# Editing an antibody against a UBC core domain

Target, a UBC core domain-containing protein from rosids: MEISEHSVQKKSAPSGSKTDWEGGYFPLTLNFSEEYPSKPPKCKFPNGFFHPNVYPSGIVCLSILSERGGWRPSITVKQILVGIQDLLDQPNATDAAQTEGHQLYVSNPNEYRKRVQQQVLQYPQSL

Starting antibody Fv: VH: QVQLVQSGAEVKKPGASVKVSCKAFGYISTADNRHWVRQAPGQGLEWVGWIIPDDGATNYAQKFQGRVTMTRDTSISTAYMELSRLRSDDTAVYYCARLLLRLLALDIWGQGTMVTVSS VL: DIQMTQSPSSVSASVGDRVTIACRASESVYKLLNWYQQRPGKAPQLLIYAASSLHSGVPSRFSGSGSGTDFTLTINSLQPEDFATYYCQQSKGYTYTFGGGTKLEIK

The predicted pose of the binder on its target:
């Protein structure tokens, strides 16, 4: 088993578009089992990370990370990180991994936005 | 905002080769596959293959093995598809499209390039 | 390669009708099935990914269902702009094969 540590962030797009996730530096661990690359790594944010497609344990729910979904051995670590980065500000509303994040995302977007902004402030760039 | 723009229409004779370009504009990751899909006149969509711009890895449909080559030049954000030993039944519109990894789906398509193969 | 079969090949319908289009894979693709709409003379556009997830900007009258080998696209209350050709496509393997298409025509 091998562990790889990363920091996932959303930067301003060249077009000037901003997301509520900008400014956050979110730690992500990738745990590679002995069956990798036949099986995907477990990709994990901190416990309790707020996002509709992240389980309470911090495990990311994304089809390219699913053994019985879109995982294939040719998927690179860079592709995984790009996919997770894209997921931050583009949740899949039909695939709830946590109740509160999903409910706020679909039913109360103003409060969802506030919770995202609060979380971003908790993850500044480390020195 | 994000778009894929392809090279212009081509007319070729049987036995020749054609190379179609697909330039990315806007924020499009080089980790996302570029797919090539063709459509003969009045026919359905046929998957040709994909390339990953980051490392140049490719995969081709079995039907095109040995005749298609996909390449890229990341310095100009451009992917290429070259089809050799052209036949009249290669006459089609050739599309490039981005596979968005988050969706595993082709979310951005180029405008298409008509390739006509005639004697 | 995974073979994708669509039915029917064409459908004639009126504005306001409900239409269902079927797609069958030769082996399980789990939920890795996409639907595309192609209007005459235009490039295809993504409608649905992962069997049932609507792409951004797609009207809620479109819906998808299924898993494994059998999938459906449903269009509720057809609008004039929905008359087009529809394609399914699997994204499970290293290949990304399409169904043969279903042309939806105005009655």
């Amino acid at each position: 088993m091998e562990i790889s540590e990363h920091s996932v962030q959303k930067k301003s797009a060249p077009s000037g578009s901003k997301t509520d996730w900008e400014g956050g530096y979110f730690p992500l661990t990738l745990n590679f089992s002995e069956e990798y690359p036949s099986k995907p790594p477990k990709c994990k944010f901190p416990n309790g990370f707020f996002h509709p497609n992240v389980y309470p344990s911090g495990i990311v729910c994304l089809s390219i990370l699913s053994e019985r979904g879109g995982w294939r051995p040719s998927i690179t670590v860079k592709q995984i990180l790009v996919g997770i980065q894209d997921l931050l500000d583009q949740p899949n509303a039909t695939d709830a991994a946590q109740t509160e994040g999903h409910q706020l995302y679909v039913s109360n977007p103003n409060e969802y936005r506030k919770r995202v902004q609060q979380q971003v402030l908790q993850y500044p760039q480390s020195l | 905002q994000v778009q894929l723009v392809q090279s212009g229409a081509e007319v070729k004779k049987p036995g020749a080769s054609v190379k179609v370009s697909c330039k990315a504009f806007g924020y499009i990751s080089t980790a996302d596959n570029r797919h090539w899909v063709r459509q003969a006149p009045g026919q359905g969509l046929e998957w040709v293959g994909w390339i990953i711009p980051d490392d140049g890895a490719t995969n081709y449909a079995q039907k095109f093995q040995g005749r298609v080559t996909m390449t890229r030049d990341t310095s100009i954000s451009t992917a290429y598809m070259e089809l050799s030993r052209l036949r009249s039944d290669d006459t089609a519109v050739y599309y490039c499209a981005r596979l968005l990894l988050r969706l595993l789906a082709l979310d951005i398509w180029g405008q298409g390039t008509m390739v006509t193969v005639s004697s | 390669d995974i073979q994708m079969t669509q039915s029917p090949s064409s459908v004639s319908a009126s504005v306001g009708d409900r239409v269902t289009i079927a797609c069958r894979a030769s082996e399980s693709v789990y939920k890795l099935l996409n639907w595309y709409q192609q209007r005459p003379g235009k490039a295809p556009q993504l409608l649905i990914y992962a069997a049932s997830s609507l792409h951004s900007g797609v009207p809620s009258r479109f819906s998808g269902s299924g898993s494994g080998t059998d999938f459906t696209l449903t269009i509720n209350s057809l609008q004039p702009e929905d008359f087009a050709t529809y394609y399914c496509q699997q994204s499970k393997g290293y290949t990304y094969t399409f169904g043969g298409g279903t042309k939806l025509e105005i009655k």

Binder residues carry H: (heavy chain) or L: (light chain), and unprefixed residues belong to the target. Numbering is sequential along each chain.

The site has a helical face, including Lys78, Gln79, Val82, Asp86 and Leu87, which meets the heavy chain. Loops carrying Arg68, Gly69, Gly70 and Arg72 meet mainly the light chain. All structures and binding outcomes here are computed predictions, not measurements.

## H:R102D and L:Y49N

Problem: How does this mutant compare with the starting design in predicted affinity?

Solution: It falls far short, with no reliable pose. In CDR-H3, H:Arg102 forms a salt bridge with Asp86, so aspartate there plausibly turns attraction into repulsion. Framework residue L:Tyr49 only grazes Asn92, but its edit may contribute.

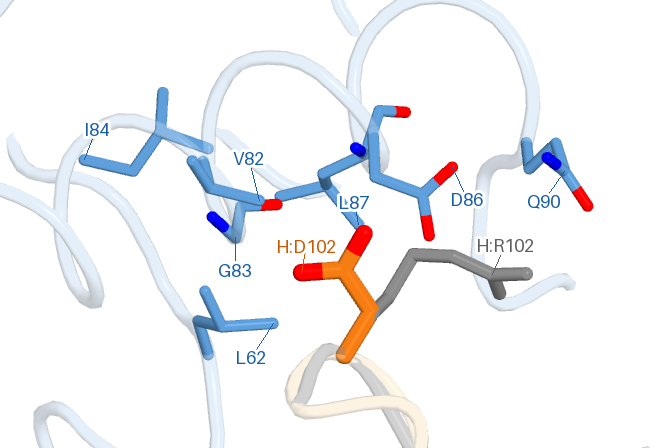
H:R102D laid onto the earlier pose near Asp86, Leu87 and Gln90, with the old side chain gray, the new one orange and target residues blue. In every panel, a dashed line is a polar contact in that particular model; some don't hold up in repeat predictions, and the text doesn't count them.

## H:L103R

Problem: How does H:L103R change predicted affinity?

Solution: It lowers it sharply. H:Leu103 in CDR-H3 has no lasting target contact, and the mutant cannot be placed reliably, so contacts do not explain the loss. The leucine may support the loop's shape.

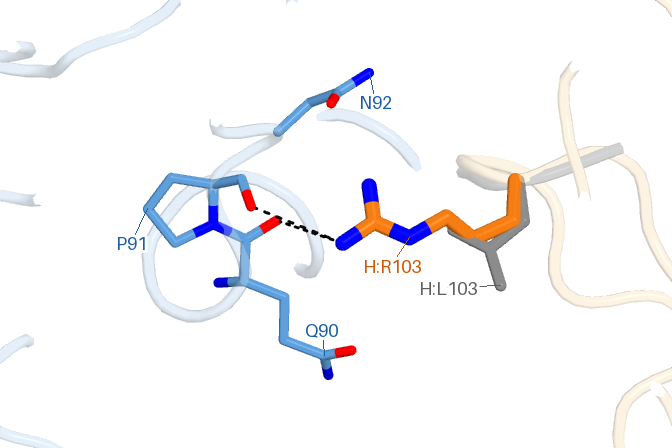
H:L103R near Gln90, Pro91 and Asn92.

## H:N33E

Problem: Does H:N33E improve predicted binding?

Solution: Yes, greatly, and this mutant becomes the current lead. H:Asn33 in CDR-H1 only brushes Gln79, whereas the longer, negative glutamate forms a salt bridge with Arg72, the likely source of the gain. Hydrogen bonds also appear from L:Ser53 to Asn92 and from L:Tyr94 to Ser74, while Arg72 loses those to the L:Ser91 and L:Lys92 backbones.

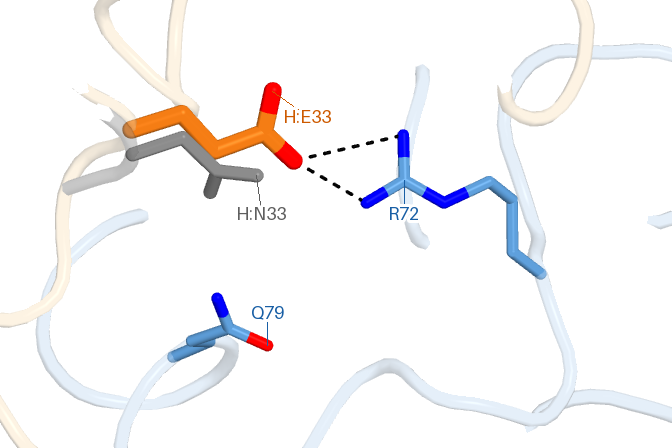
H:N33E with Arg72 and Gln79.

## H:R102I and L:Y30E

Problem: With these edits, would the binder be expected to hold on more firmly?

Solution: No, about as firmly as the current lead, which stays. H:Ile102 gives up the Asp86 salt bridge and a hydrogen bond to Gln90 but adds packing against Leu62 and Gly83, which may compensate. In CDR-L1, L:Glu30 keeps the tyrosine's contact with Arg68, without forming a salt bridge, and loses Gly69.

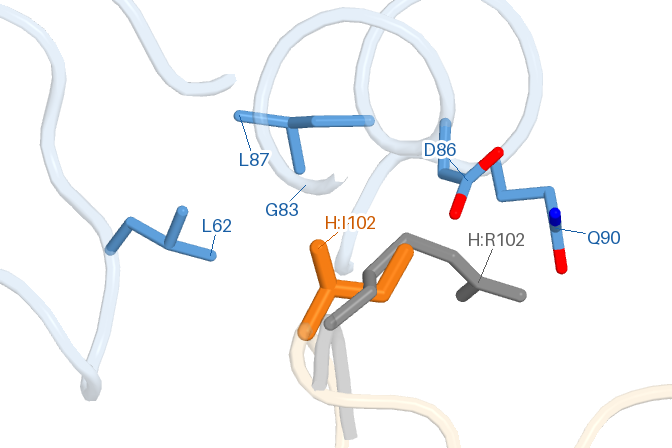
H:R102I among Leu62, Gly83, Asp86, Leu87 and Gln90.

## H:T30N and H:R102M

Problem: Is modelled binding impaired by this pair?

Solution: No, it is preserved, though neither edit is kept. H:Thr30 only skims Lys78, and asparagine makes no stable contact. H:Met102 lies against Gly83, Asp86, Leu87 and Gln90, again suggesting that nonpolar packing can replace the salt bridge.

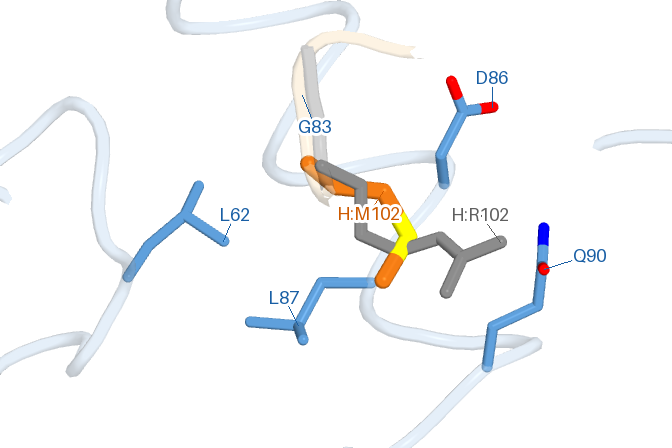
H:R102M beside Gly83, Asp86, Leu87 and Gln90.

## H:T30Q and H:L104M

Problem: Do these edits reduce predicted binding?

Solution: Yes, severely, leaving no dependable pose. H:Leu104 in CDR-H3 rests against Ser63 and Ile64, where flexible methionine may fit less well than branched leucine. H:Thr30 has little contact to lose, but the two effects cannot be separated.

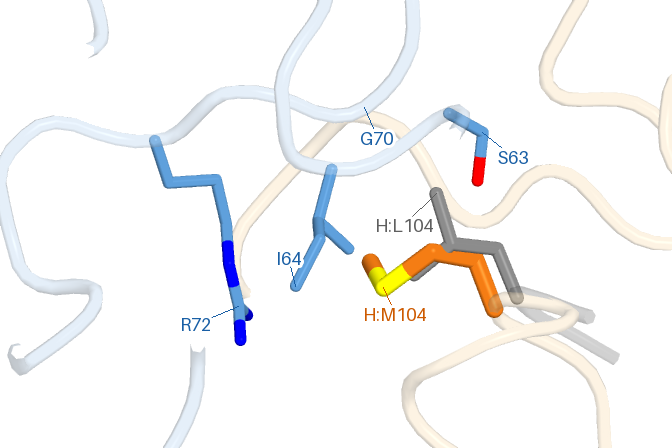
H:L104M near Ser63, Ile64, Gly70 and Arg72.

## H:L103R alongside H:Glu33

Problem: How does H:L103R compare with the current lead, now that both carry H:Glu33?

Solution: Its predicted affinity falls far short. Once more, replacing a leucine with no steady target contact leaves the pose unresolved. The added salt bridge to Arg72 does not rescue this edit.

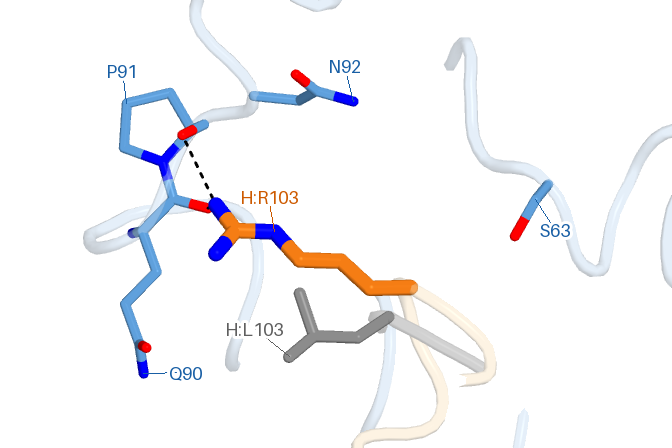
H:L103R near Ser63, Gln90, Pro91 and Asn92.

## L:Y94F

Problem: How does L:Y94F change computed affinity?

Solution: It lowers it greatly. L:Tyr94 in CDR-L3 lies against Arg72 and Ser74, hydrogen bonding to the serine's backbone and side chain. Phenylalanine lacks the hydroxyl and retains only the Arg72 packing, and the L:Gly93 backbone also loses its bond to Arg72. The hydroxyl probably helps seat this loop.

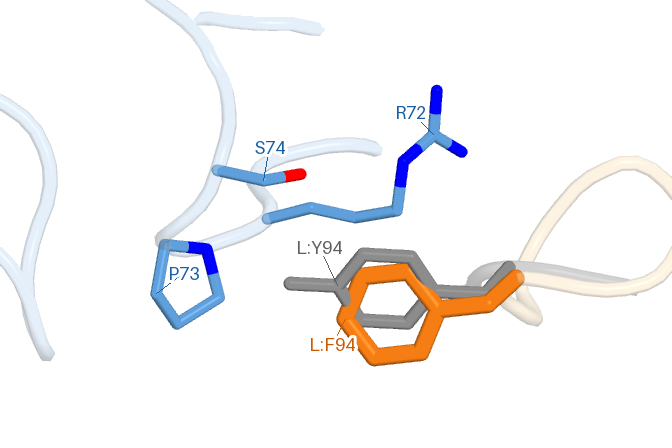
L:Y94F with Arg72, Pro73 and Ser74.

## H:E33V and L:G93S

Problem: Does this mutant improve on the current lead?

Solution: No, predicted binding declines steeply. H:Val33 cannot form the Arg72 salt bridge and merely grazes Gln79, while L:Ser93 loses the backbone hydrogen bond that glycine makes to Arg72. Both edits remove a partner of the same arginine, so either could be responsible.

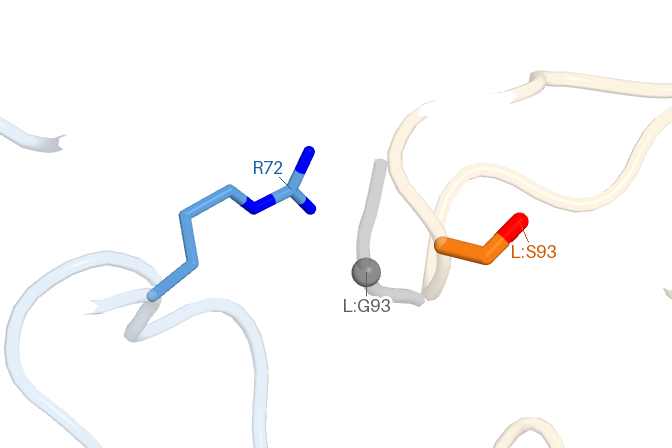
L:G93S beside Arg72.

## H:L101D and L:L32K

Problem: With these edits, would the modelled binder grip more firmly?

Solution: No, far less firmly, and no convincing pose emerges. In the current lead, H:Leu101 packs against Gln79 and L:Leu32 against Gly69. Burying a charge without a partner is costly, which may be the trouble at either position.

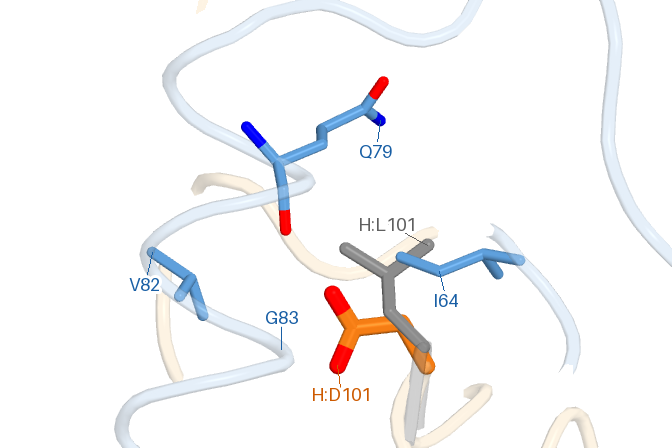
H:L101D laid onto the earlier pose near Ile64, Gln79, Val82 and Gly83.

## H:W50Q and H:R102M

Problem: Is predicted binding impaired by this pair?

Solution: Yes, badly, and the pose becomes uncertain. H:Met102 is tolerated alongside H:T30N, so suspicion falls on H:W50Q or the combination. H:Trp50 in CDR-H2 makes only slight contact with Arg72, but its large ring may brace the surrounding residues.

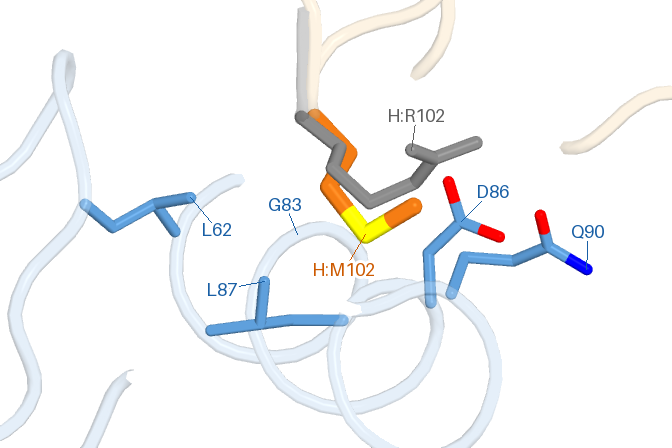
H:R102M laid onto the earlier pose near Asp86, Leu87 and Gln90.

## L:Y30H and L:Y96F

Problem: Do these edits reduce computed binding?

Solution: Yes, they reduce it. L:His30 keeps the Arg68 packing and trades Gly69 contact for a hydrogen bond to the Arg68 backbone. L:Phe96 loses the tyrosine's hydrogen bond to Arg72, and bonds from L:Gly93 to Arg72 and from L:Tyr94 to the Ser74 side chain also go. The thinner polar network around CDR-L3 is a plausible cause.

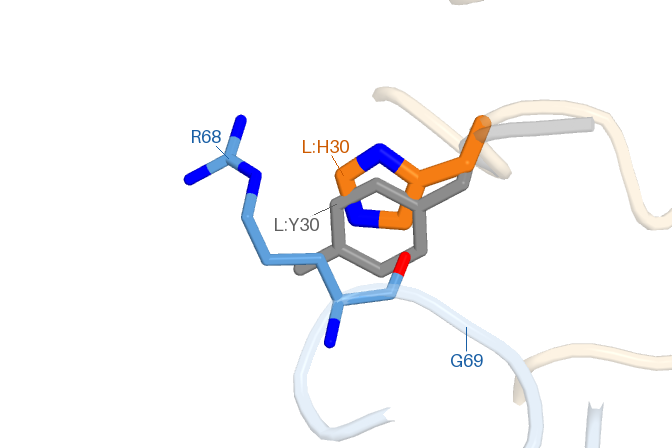
L:Y30H with Arg68 and Gly69.

## L:L32T

Problem: How does L:L32T compare with the current lead in predicted affinity?

Solution: It outperforms the lead and replaces it. Threonine keeps this CDR-L1 position against Gly69, and H:Leu104 gains contact with Gly70. The smaller side chain may let the target's glycine-rich loop settle better. The gain comes despite lost hydrogen bonds from H:Arg102 to Gln90 and from L:Tyr94 to the Ser74 side chain.

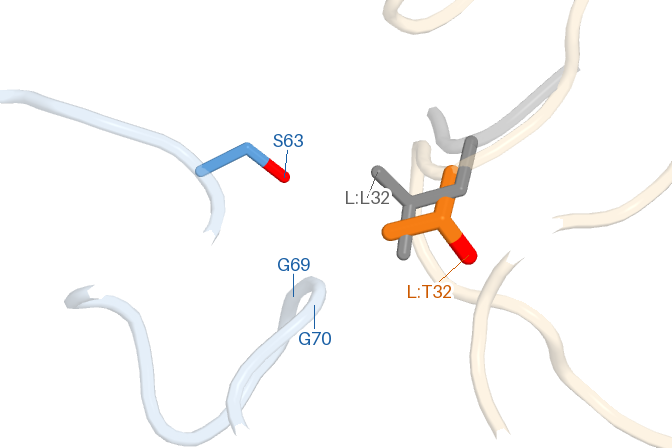
L:L32T near Ser63, Gly69 and Gly70.

## H:A31W and H:L101V

Problem: How does this pair change expected affinity?

Solution: It lowers it sharply. H:Trp31 keeps alanine's contacts with Lys78, Gln79 and Val82, and H:Val101 still meets Gln79. However, H:Asp54 loses its packing and salt bridge with Lys78. The bulky tryptophan may disturb that pairing, though the shorter valine could also matter.

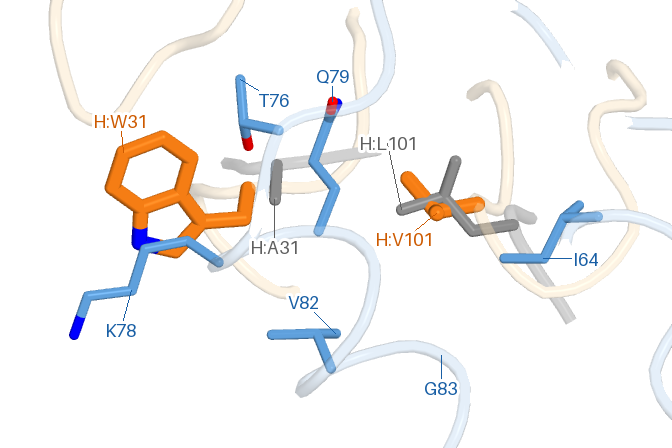
H:A31W and H:L101V near Ile64, Lys78, Gln79 and Val82.

## H:I52V and H:R102A

Problem: Does this mutant have improved predicted binding?

Solution: Yes, and both edits carry forward. H:Val52 in CDR-H2 grazes Gln79, as isoleucine does. H:Ala102 still packs against Asp86 and Leu87 but gives up the salt bridge and Gln90 contact, while H:Asp32 comes close to the like-charged Asp86. These contacts do not explain the gain, and neither edit can be credited alone.

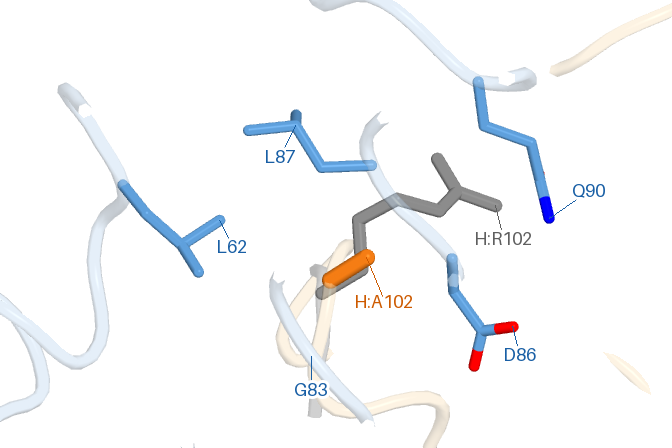
H:R102A beside Asp86, Leu87 and Gln90.

## L:Y30H

Problem: With L:Y30H alone, would the binder be predicted to hold on more firmly?

Solution: No, about as firmly as before, so the current lead stays. Histidine keeps the Arg68 contact and adds Gly69. This neutral result points to L:Y96F as the cause of the earlier paired loss, although the background differs.

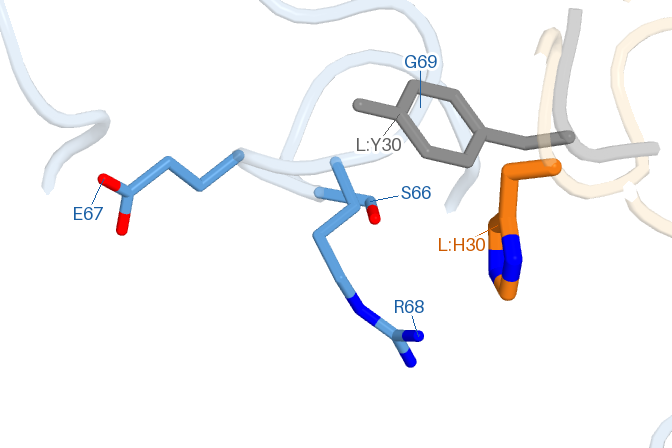
L:Y30H near Ser66, Glu67, Arg68 and Gly69.

## What this target wants from a binder

The best design carries H:N33E, H:I52V, H:R102A and L:L32T. It is predicted to bind far better than the start, with a confidently modelled interface.

Final sequence: VH: QVQLVQSGAEVKKPGASVKVSCKAFGYISTADERHWVRQAPGQGLEWVGWIVPDDGATNYAQKFQGRVTMTRDTSISTAYMELSRLRSDDTAVYYCARLLLALLALDIWGQGTMVTVSS VL: DIQMTQSPSSVSASVGDRVTIACRASESVYKTLNWYQQRPGKAPQLLIYAASSLHSGVPSRFSGSGSGTDFTLTINSLQPEDFATYYCQQSKGYTYTFGGGTKLEIK

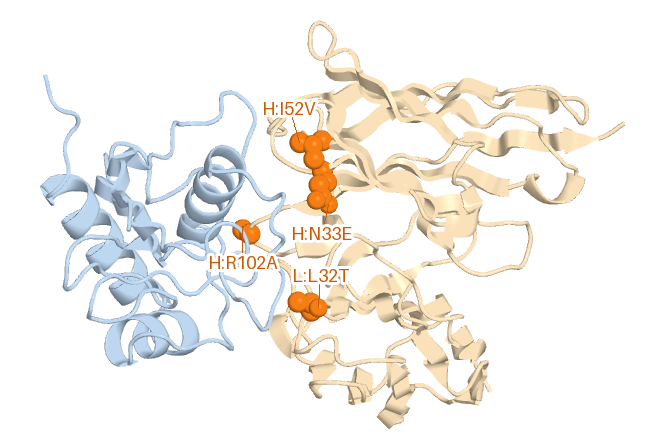
The final complex, with the target pale blue, the binder pale orange and side chains that differ from the start as orange spheres.

The predictions favor surrounding Arg72 with polar partners: the carboxylate of H:Glu33, the backbone of L:Gly93 and the hydroxyl of L:Tyr96, with L:Tyr94 packed alongside. Against Gly69 they prefer the compact L:Thr32 to leucine, while L:Tyr30 can give way to histidine.

On the helical face, they favor small H:Ala31, an intact salt bridge from H:Asp54 to Lys78, and H:Leu101 against Gln79, with H:Leu104 covering nearby Ile64. H:102 needs no positive charge, since alanine, isoleucine and methionine each appear in a mutant that holds or improves predicted binding.

The predictions argue most directly against arginine at H:103 and against removing the hydroxyl of L:Tyr94. With less certainty, because the edits come in pairs, they also discourage aspartate at H:101 or H:102, lysine at L:32, bulk at H:31, and replacing H:Trp50, H:Leu104 or L:Tyr96.